The target is soluble cytochrome b562 from Kangiella: MNLLSKSLLAFIVTLSGTVYASEVRHYKGQDVNTVDEAIAVLKEYNPKLQALLESGELKPQDMGKIHEMTYSMENALKILEGSLKITQRNLEELHLSSERMETEKAKIYGKLYLDDAAFYTDKK

The starting design is a 73-residue minibinder: QNMGKWVMGAKYLLEGLKAGIDEAKANGDTKKVAALEKVSWDQAKKYAATDSNDEKEKIVADSMKQMQAVLAQ

Backbone model:
Amino acid sequence: MNLLSKSLLAFIVTLSGTVYASEVRHYKGQDVNTVDEAIAVLKEYNPKLQALLESGELKPQDMGKIHEMTYSMENALKILEGSLKITQRNLEELHLSSERMETEKAKIYGKLYLDDAAFYTDKK
Amino acid sequence: QNMGKWVMGAKYLLEGLKAGIDEAKANGDTKKVAALEKVSWDQAKKYAATDSNDEKEKIVADSMKQMQAVLAQ
Repeated sequence: MNLLSKSLLAFIVTLSGTVYASEVRHYKGQDVNTVDEAIAVLKEYNPKLQALLESGELKPQDMGKIHEMTYSMENALKILEGSLKITQRNLEELHLSSERMETEKAKIYGKLYLDDAAFYTDKK
Repeated sequence: QNMGKWVMGAKYLLEGLKAGIDEAKANGDTKKVAALEKVSWDQAKKYAATDSNDEKEKIVADSMKQMQAVLAQ
């Protein structure tokens, strides 16, 4: 029995519930709830950032604008990170179920993976 | 305002389920393994059956509570 592993698990589960609640507490910036919204935020903000960088000087006003925009861009990236981790986990479950010849599980995890992966592979 | 509650919650749920199952296997706690694997499988089936973000949020929240209840025992 691994008492250290048991204590680490209890800490992770407690922390996960607390961290989840804390992460849904609002930071500045635009709300982002889906992968589509995350992409839309980046598509809106990236040209604005590019224009500021191309101005060349980056005065304090420009740095302030960049700072404010990054709140929304960070929110978007957090959603993409979460979505990618879910996609990776579903792909691992598909891999394991195919190895174990578990047909029903492979169908479910295959569907979940394809649904998630479509955001990265389909033109929109 | 919500910052992707179901997506971040789903990430933490899946990480917690994996860690919990791995520990229960290491301890030989076959009842806890079965209980956590049921939570994992049930949420996957419910998740695959819906396109609704609101329903996905409910599935994640309910599954998180079920996982936490199993791990507290």

The site is largely helical. The binder's first helix lies against target Lys78, Gly82, Lys85, Ile86 and Arg89, and its second covers target Glu104, Lys105, Ile108, Tyr109 and Leu112. The first and third helices also reach the target's N-terminal segment. All structures and binding effects here are computed estimates that only experiments could confirm.

## Trial 1: Asn2→Ser, Lys18→Gln and Gln68→Lys

Three binder positions change together. Asn2, in the opening loop, has no lasting contact, Lys18 in helix 1 grazes target Arg89, and Gln68 in helix 3 brushes target Val13 and Gly17. Predicted binding is improved, and this variant becomes the running best.

The binder shifts, with Ser2 hydrogen-bonding to target Asp36 and binder Glu23 settling against target Leu4. Neither Gln18 nor Lys68 holds a partner. Ser2 is the likeliest contributor, but this trial alone cannot separate the three.

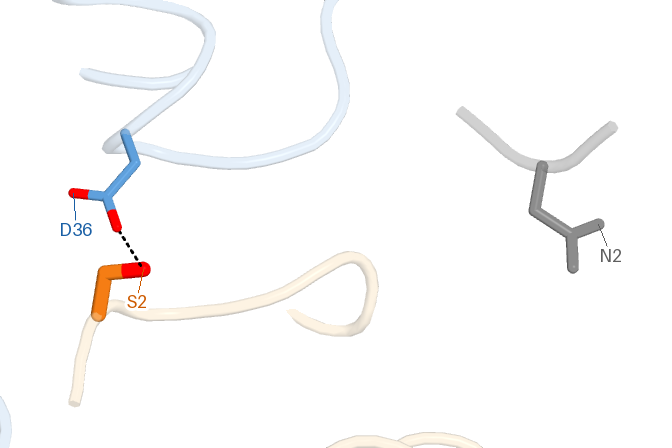
Asn2→Ser beside target Asp36, with the old binder laid onto the new pose, the old side chain gray, the new one orange and the target blue. These views use one predicted model apiece and draw its polar contacts as dashes; a bond that most other predictions lack is treated as absent in the text.

## Trial 2: Ser2→Asn

This mutation restores asparagine in place of the serine bonded to target Asp36. It is predicted to diminish binding, so Ser2 stays.

Asn2 again finds no regular partner. Because the other two mutations remain, this reversal isolates serine's contribution. Its short side chain probably places a hydroxyl where the carboxylate can accept a hydrogen bond, a geometry the longer amide misses.

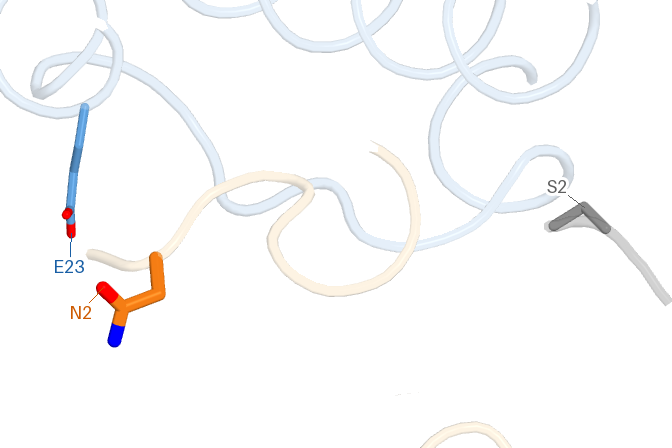
Ser2→Asn with target Glu23, the old binder laid onto the new pose.

## Trial 3: Tyr12→Ser

Binder Tyr12, in helix 1, rests against target Leu15. With serine there, predicted binding is weaker, and tyrosine is retained.

Ser12 only skims target Leu15 and Val19, the binder moves, and Ser2 loses its hydrogen bond to target Asp36. The aromatic ring likely provides a nonpolar support that serine is too small to replace.

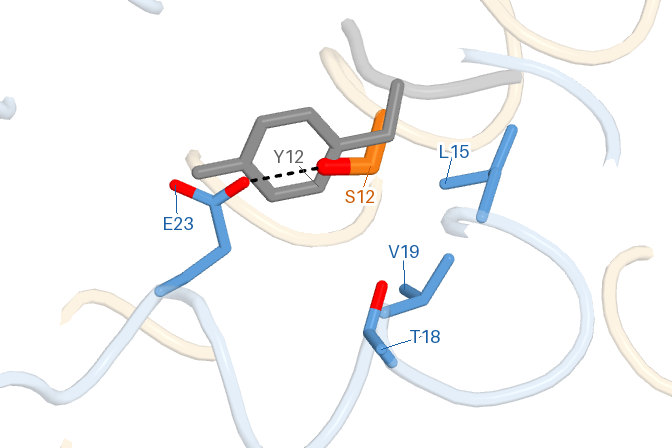
Tyr12→Ser with target Leu15, Thr18, Val19 and Glu23.

## Trial 4: Ser40→Thr

Threonine adds a methyl group to binder Ser40, a helix 2 residue in light contact with target Arg89 and Tyr109. The variant comes out behind in the prediction and is dropped.

Thr40 makes the same light contacts, but the binder repositions. Its Ser2 loses the bond to target Asp36, its Met3 leaves target Asp116, and its Glu23 leaves target Leu4. Threonine's branching may fit this helix poorly, though the local contacts show no clear cause.

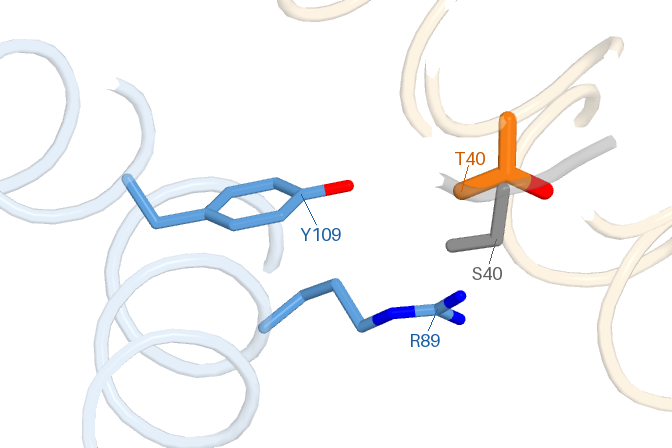
Ser40→Thr beside target Arg89 and Tyr109.

## Trial 5: Ala48→Asn

Further along helix 2, binder Ala48 nestles against target Ile108 and Leu112. Predicted binding is sharply reduced with asparagine, so alanine stays.

The variant cannot be placed reliably on the target. A plausible explanation is that a larger, polar amide crowds a spot suited to a methyl group and finds no hydrogen-bond partner among these hydrophobic side chains.

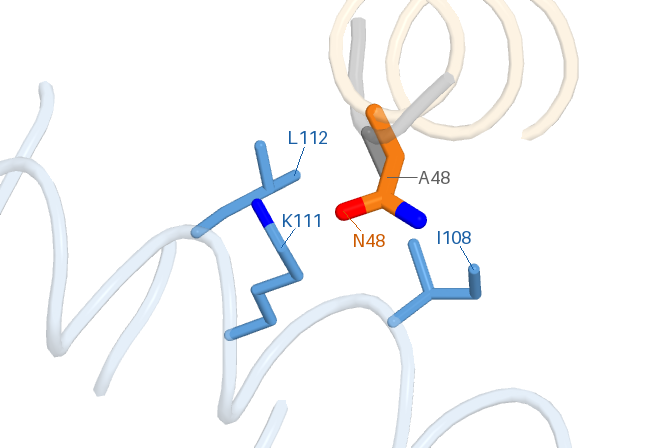
Ala48→Asn with target Ile108, Lys111 and Leu112.

## Trial 6: Val7→Thr

Binder Val7, in helix 1, sits against target Gly82 and Ser83. Threonine keeps its shape but exchanges a methyl for a hydroxyl. The mutation is predicted to diminish binding and is not kept.

Thr7 meets target Ile79 and Ser83 in an altered pose. Binder Ser2 loses its bond to target Asp36, while binder Met3 and Glu23 part from target Ile86 and Leu4, respectively. With size nearly constant, the cost of burying a polar group is the likely cause.

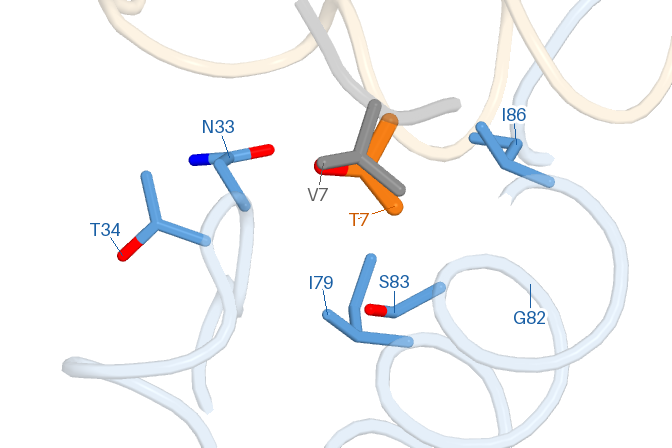
Val7→Thr with target Ile79, Gly82, Ser83 and Ile86 among the residues drawn.

## Trial 7: Trp41→His

Binder Trp41, in helix 2, spans target Glu104, Lys105, Ile108 and Tyr109. The histidine variant comes out far behind in the prediction, leaving the running best as it is.

No trustworthy bound arrangement emerges. Histidine's smaller, more polar ring probably cannot cover the surface that the broad indole buries.

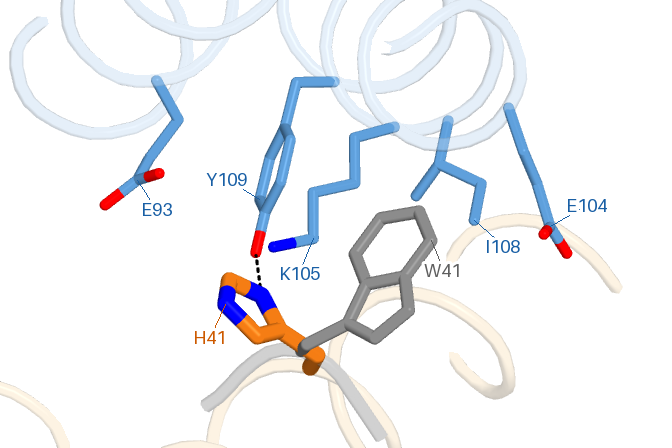
Trp41→His with target Glu93, Glu104, Lys105, Ile108 and Tyr109.

## Trial 8: Lys5→Glu, Ala10→Lys and Ala44→Leu

Binder Lys5, in the opening loop, touches target Asn33, Ala10 in helix 1 faces target Ile86, and Ala44 in helix 2 lies against target Tyr109. With all three replaced, predicted binding is much weaker, and none of the mutations is carried forward.

The variant's position is too uncertain to assign contacts. Enlarging either alanine could prevent close packing, and the charge reversal at position 5 could also matter. Their individual effects remain unknown.

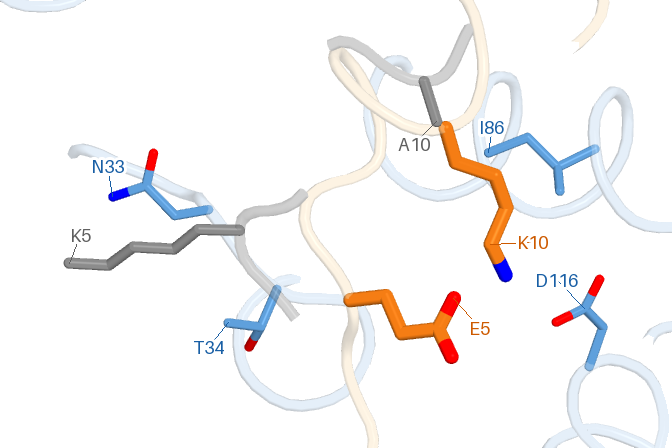
Lys5→Glu and Ala10→Lys with target Asn33, Thr34, Ile86 and Asp116, the variant laid onto the earlier design's pose.

## Trial 9: Tyr47→Met

Binder Tyr47, in helix 2, leans on target Leu112. Methionine is predicted to boost binding greatly, and the mutation joins the running best.

Met47 makes only glancing contact with target Leu112, and binder Glu23 loses its packing against target Leu4, so the contacts do not explain the gain. One possibility is that a flexible chain is easier to accommodate here than a bulky ring.

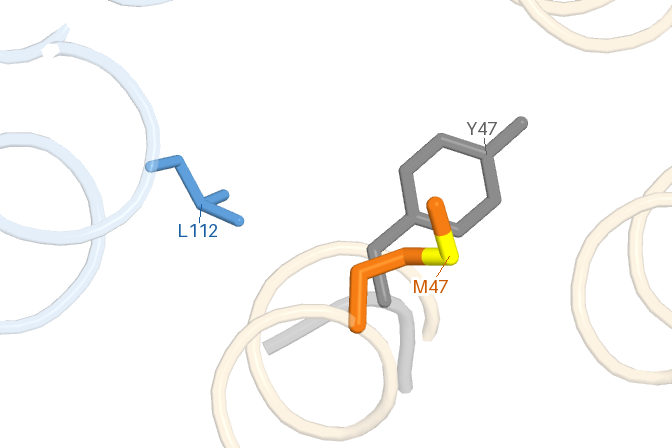
Tyr47→Met beside target Leu112.

## Trial 10: Leu71→Met

In the running best, binder Leu71 in helix 3 contacts target Leu3. Predicted binding is essentially unchanged with methionine, and leucine remains.

Met71 has no persistent partner, which suggests that this contact near the target's N-terminus contributes little.

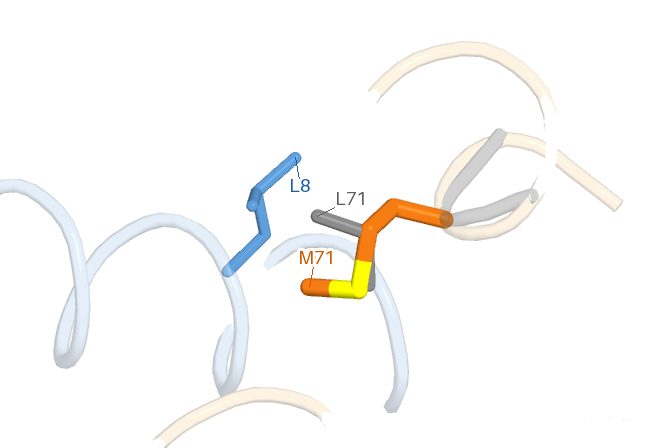
Leu71→Met with target Leu8, the old binder laid onto the new pose.

## Trial 11: Met3→Tyr

From the opening loop, binder Met3 reaches target Ser83, Ile86 and Asp116. Predicted binding is greatly reduced with tyrosine, so Met3 is kept.

Tyr3 lies against target Val35, Ser83 and Asp116 and hydrogen-bonds to both the backbone and side chain of that aspartate. However, the pose changes and this position no longer meets target Ile86. The new bonds apparently cannot make up for methionine's adaptable nonpolar fit, perhaps because polar groups must give up bonds to water to form them.

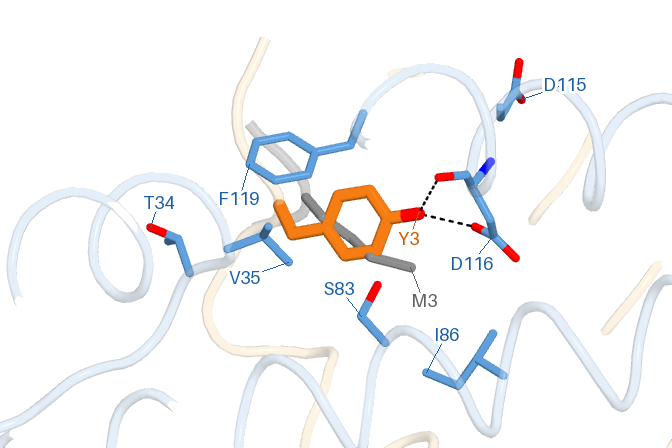
Met3→Tyr with target residues including Val35, Ser83, Ile86 and Asp116.

## Trial 12: Gln18→Glu

Binder Gln18, in helix 1, now hydrogen-bonds to target Arg89. The glutamate variant comes out about level in the prediction and is not adopted.

Despite its complementary charge, Glu18 only brushes target Lys85 and Arg89. Binder Leu14 meanwhile trades target Ile86 for Lys85. A loose charge attraction may offset the lost bond, or that bond may matter little.

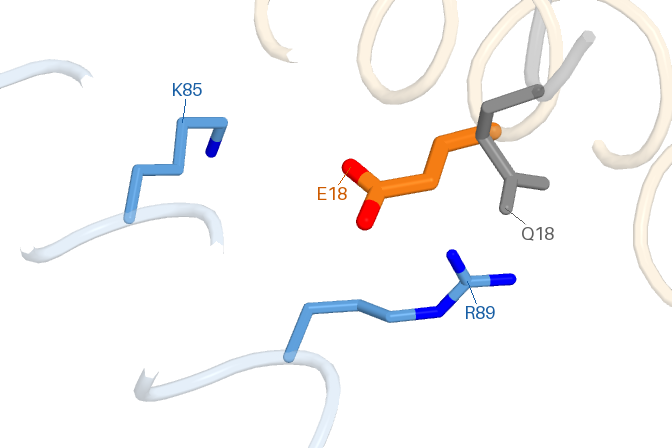
Gln18→Glu beside target Lys85 and Arg89.

## Trial 13: Leu14→Ile

Binder Leu14, in helix 1, lies against target Ile86 and Arg89. With its isomer isoleucine, predicted binding is stronger, giving a new running best.

Ile14 keeps both partners. Binder Trp6 now meets target Ile86, and binder Ser40 hydrogen-bonds to target Arg89 through both backbone and side chain. Binder Val7 leaves target Ser83, binder Gln18 releases target Arg89, and binder Asp51 is no longer close to the like-charged target Asp115. The different branching may let the interface settle with better polar pairing and less repulsion.

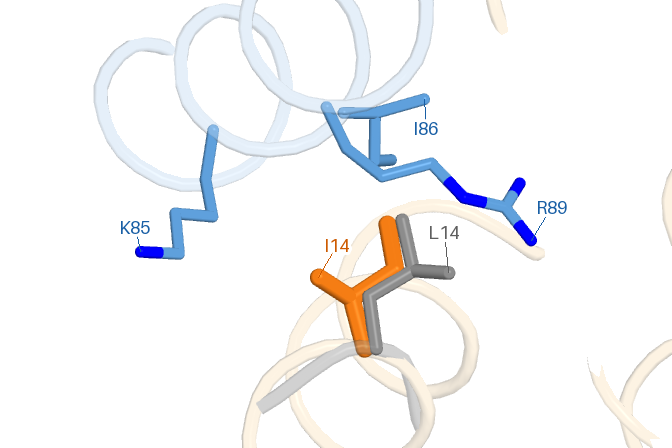
Leu14→Ile with target Lys85, Ile86 and Arg89, the old binder laid onto the new pose.

## Trial 14: Lys5→Arg

Arginine preserves the positive charge of binder Lys5, the loop residue touching target Asn33. Predicted binding is about the same, and lysine stays.

Arg5 keeps that contact and adds a salt bridge to target Glu37. Competition from water and the cost of ordering long side chains may cancel the benefit.

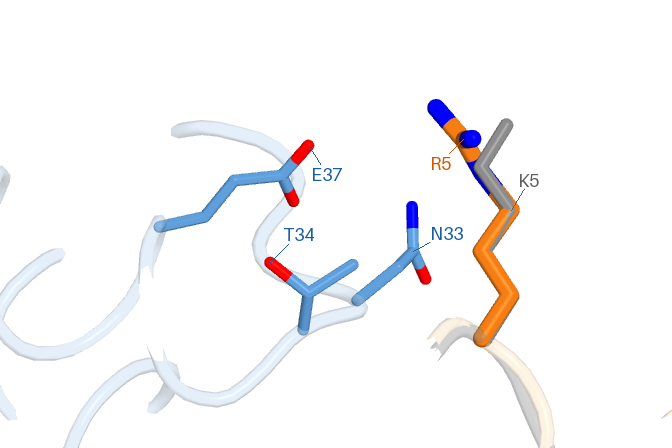
Lys5→Arg with target Asn33, Thr34 and Glu37.

## Trial 15: Glu23→Asn

Binder Glu23, in helix 1, rests on target Ser5 and hydrogen-bonds to its backbone and side chain. Asparagine leaves predicted binding practically unchanged, so the running best keeps glutamate.

The shorter Asn23 holds no lasting contact, suggesting that the lost bonds bring little net benefit.

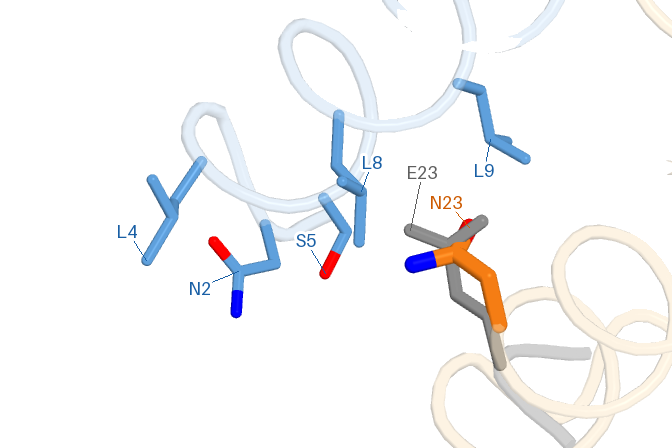
Glu23→Asn with target Asn2, Leu4, Ser5, Leu8 and Leu9.

## Trial 16: Glu23→Ala

Alanine removes the whole polar group through which binder Glu23 bonds to target Ser5. This variant comes out roughly even in the prediction and is not carried forward.

Ala23 does not engage the target. Two different replacements now give up these bonds without evident cost, so the bonds are probably dispensable.

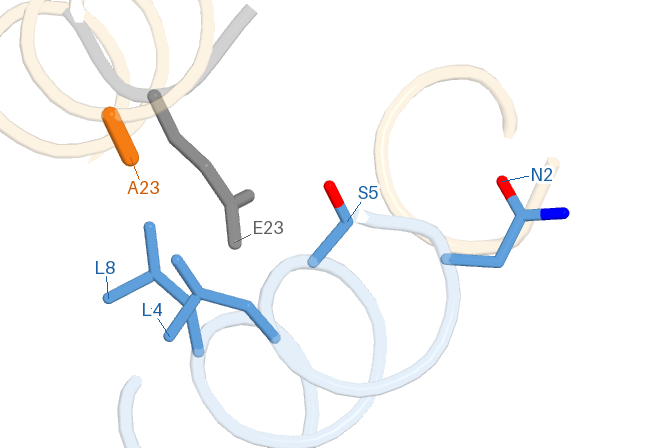
Glu23→Ala with target Asn2, Leu4, Ser5 and Leu8.

## The resulting design

The overall best, from trial 13, carries Asn2→Ser, Leu14→Ile, Lys18→Gln, Tyr47→Met and Gln68→Lys. Its predicted binding is much stronger than the starting design's, and its interface is modelled with confidence.

Its sequence is: QSMGKWVMGAKYLIEGLQAGIDEAKANGDTKKVAALEKVSWDQAKKMAATDSNDEKEKIVADSMKQMKAVLAQ

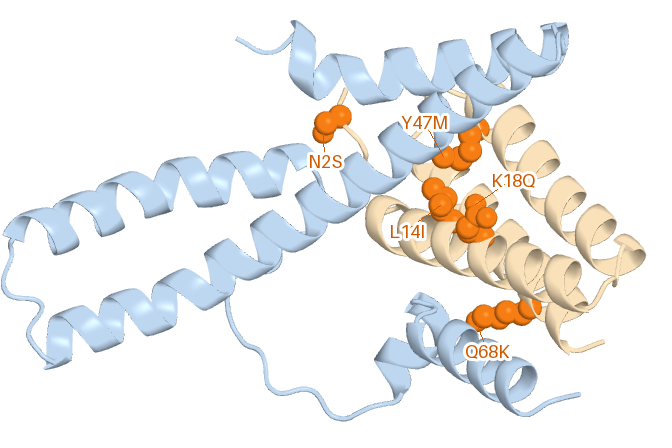
The whole final complex, with the target pale blue, the binder pale orange and the side chains that differ from the start as orange spheres.

## What this target wants from a binder

The predictions favor close nonpolar packing on two helical patches. Around target Gly82 and Ile86, they prefer flexible methionine at binder position 3, valine at 7 and isoleucine at 14. Around target Ile108, Tyr109 and Leu112, they prefer a large aromatic at binder position 41, small alanine at 48 and methionine over tyrosine at 47. Binder Tyr12 adds an aromatic contact with target Leu15.

Among polar residues, the predictions favor serines at binder positions 2 and 40, bonded to target Asp36 and Arg89, respectively. Binder positions 18, 23 and 71 tolerate the single replacements tried, as position 5 does arginine.

They argue against shrinking Trp41 or Tyr12, adding polarity at positions 7 or 48, branching position 40 or putting tyrosine at position 3. Keeping binder Ala10 and Ala44 small is prudent, although they are tested only in combination. An added hydrogen bond or salt bridge does not by itself ensure stronger predicted binding.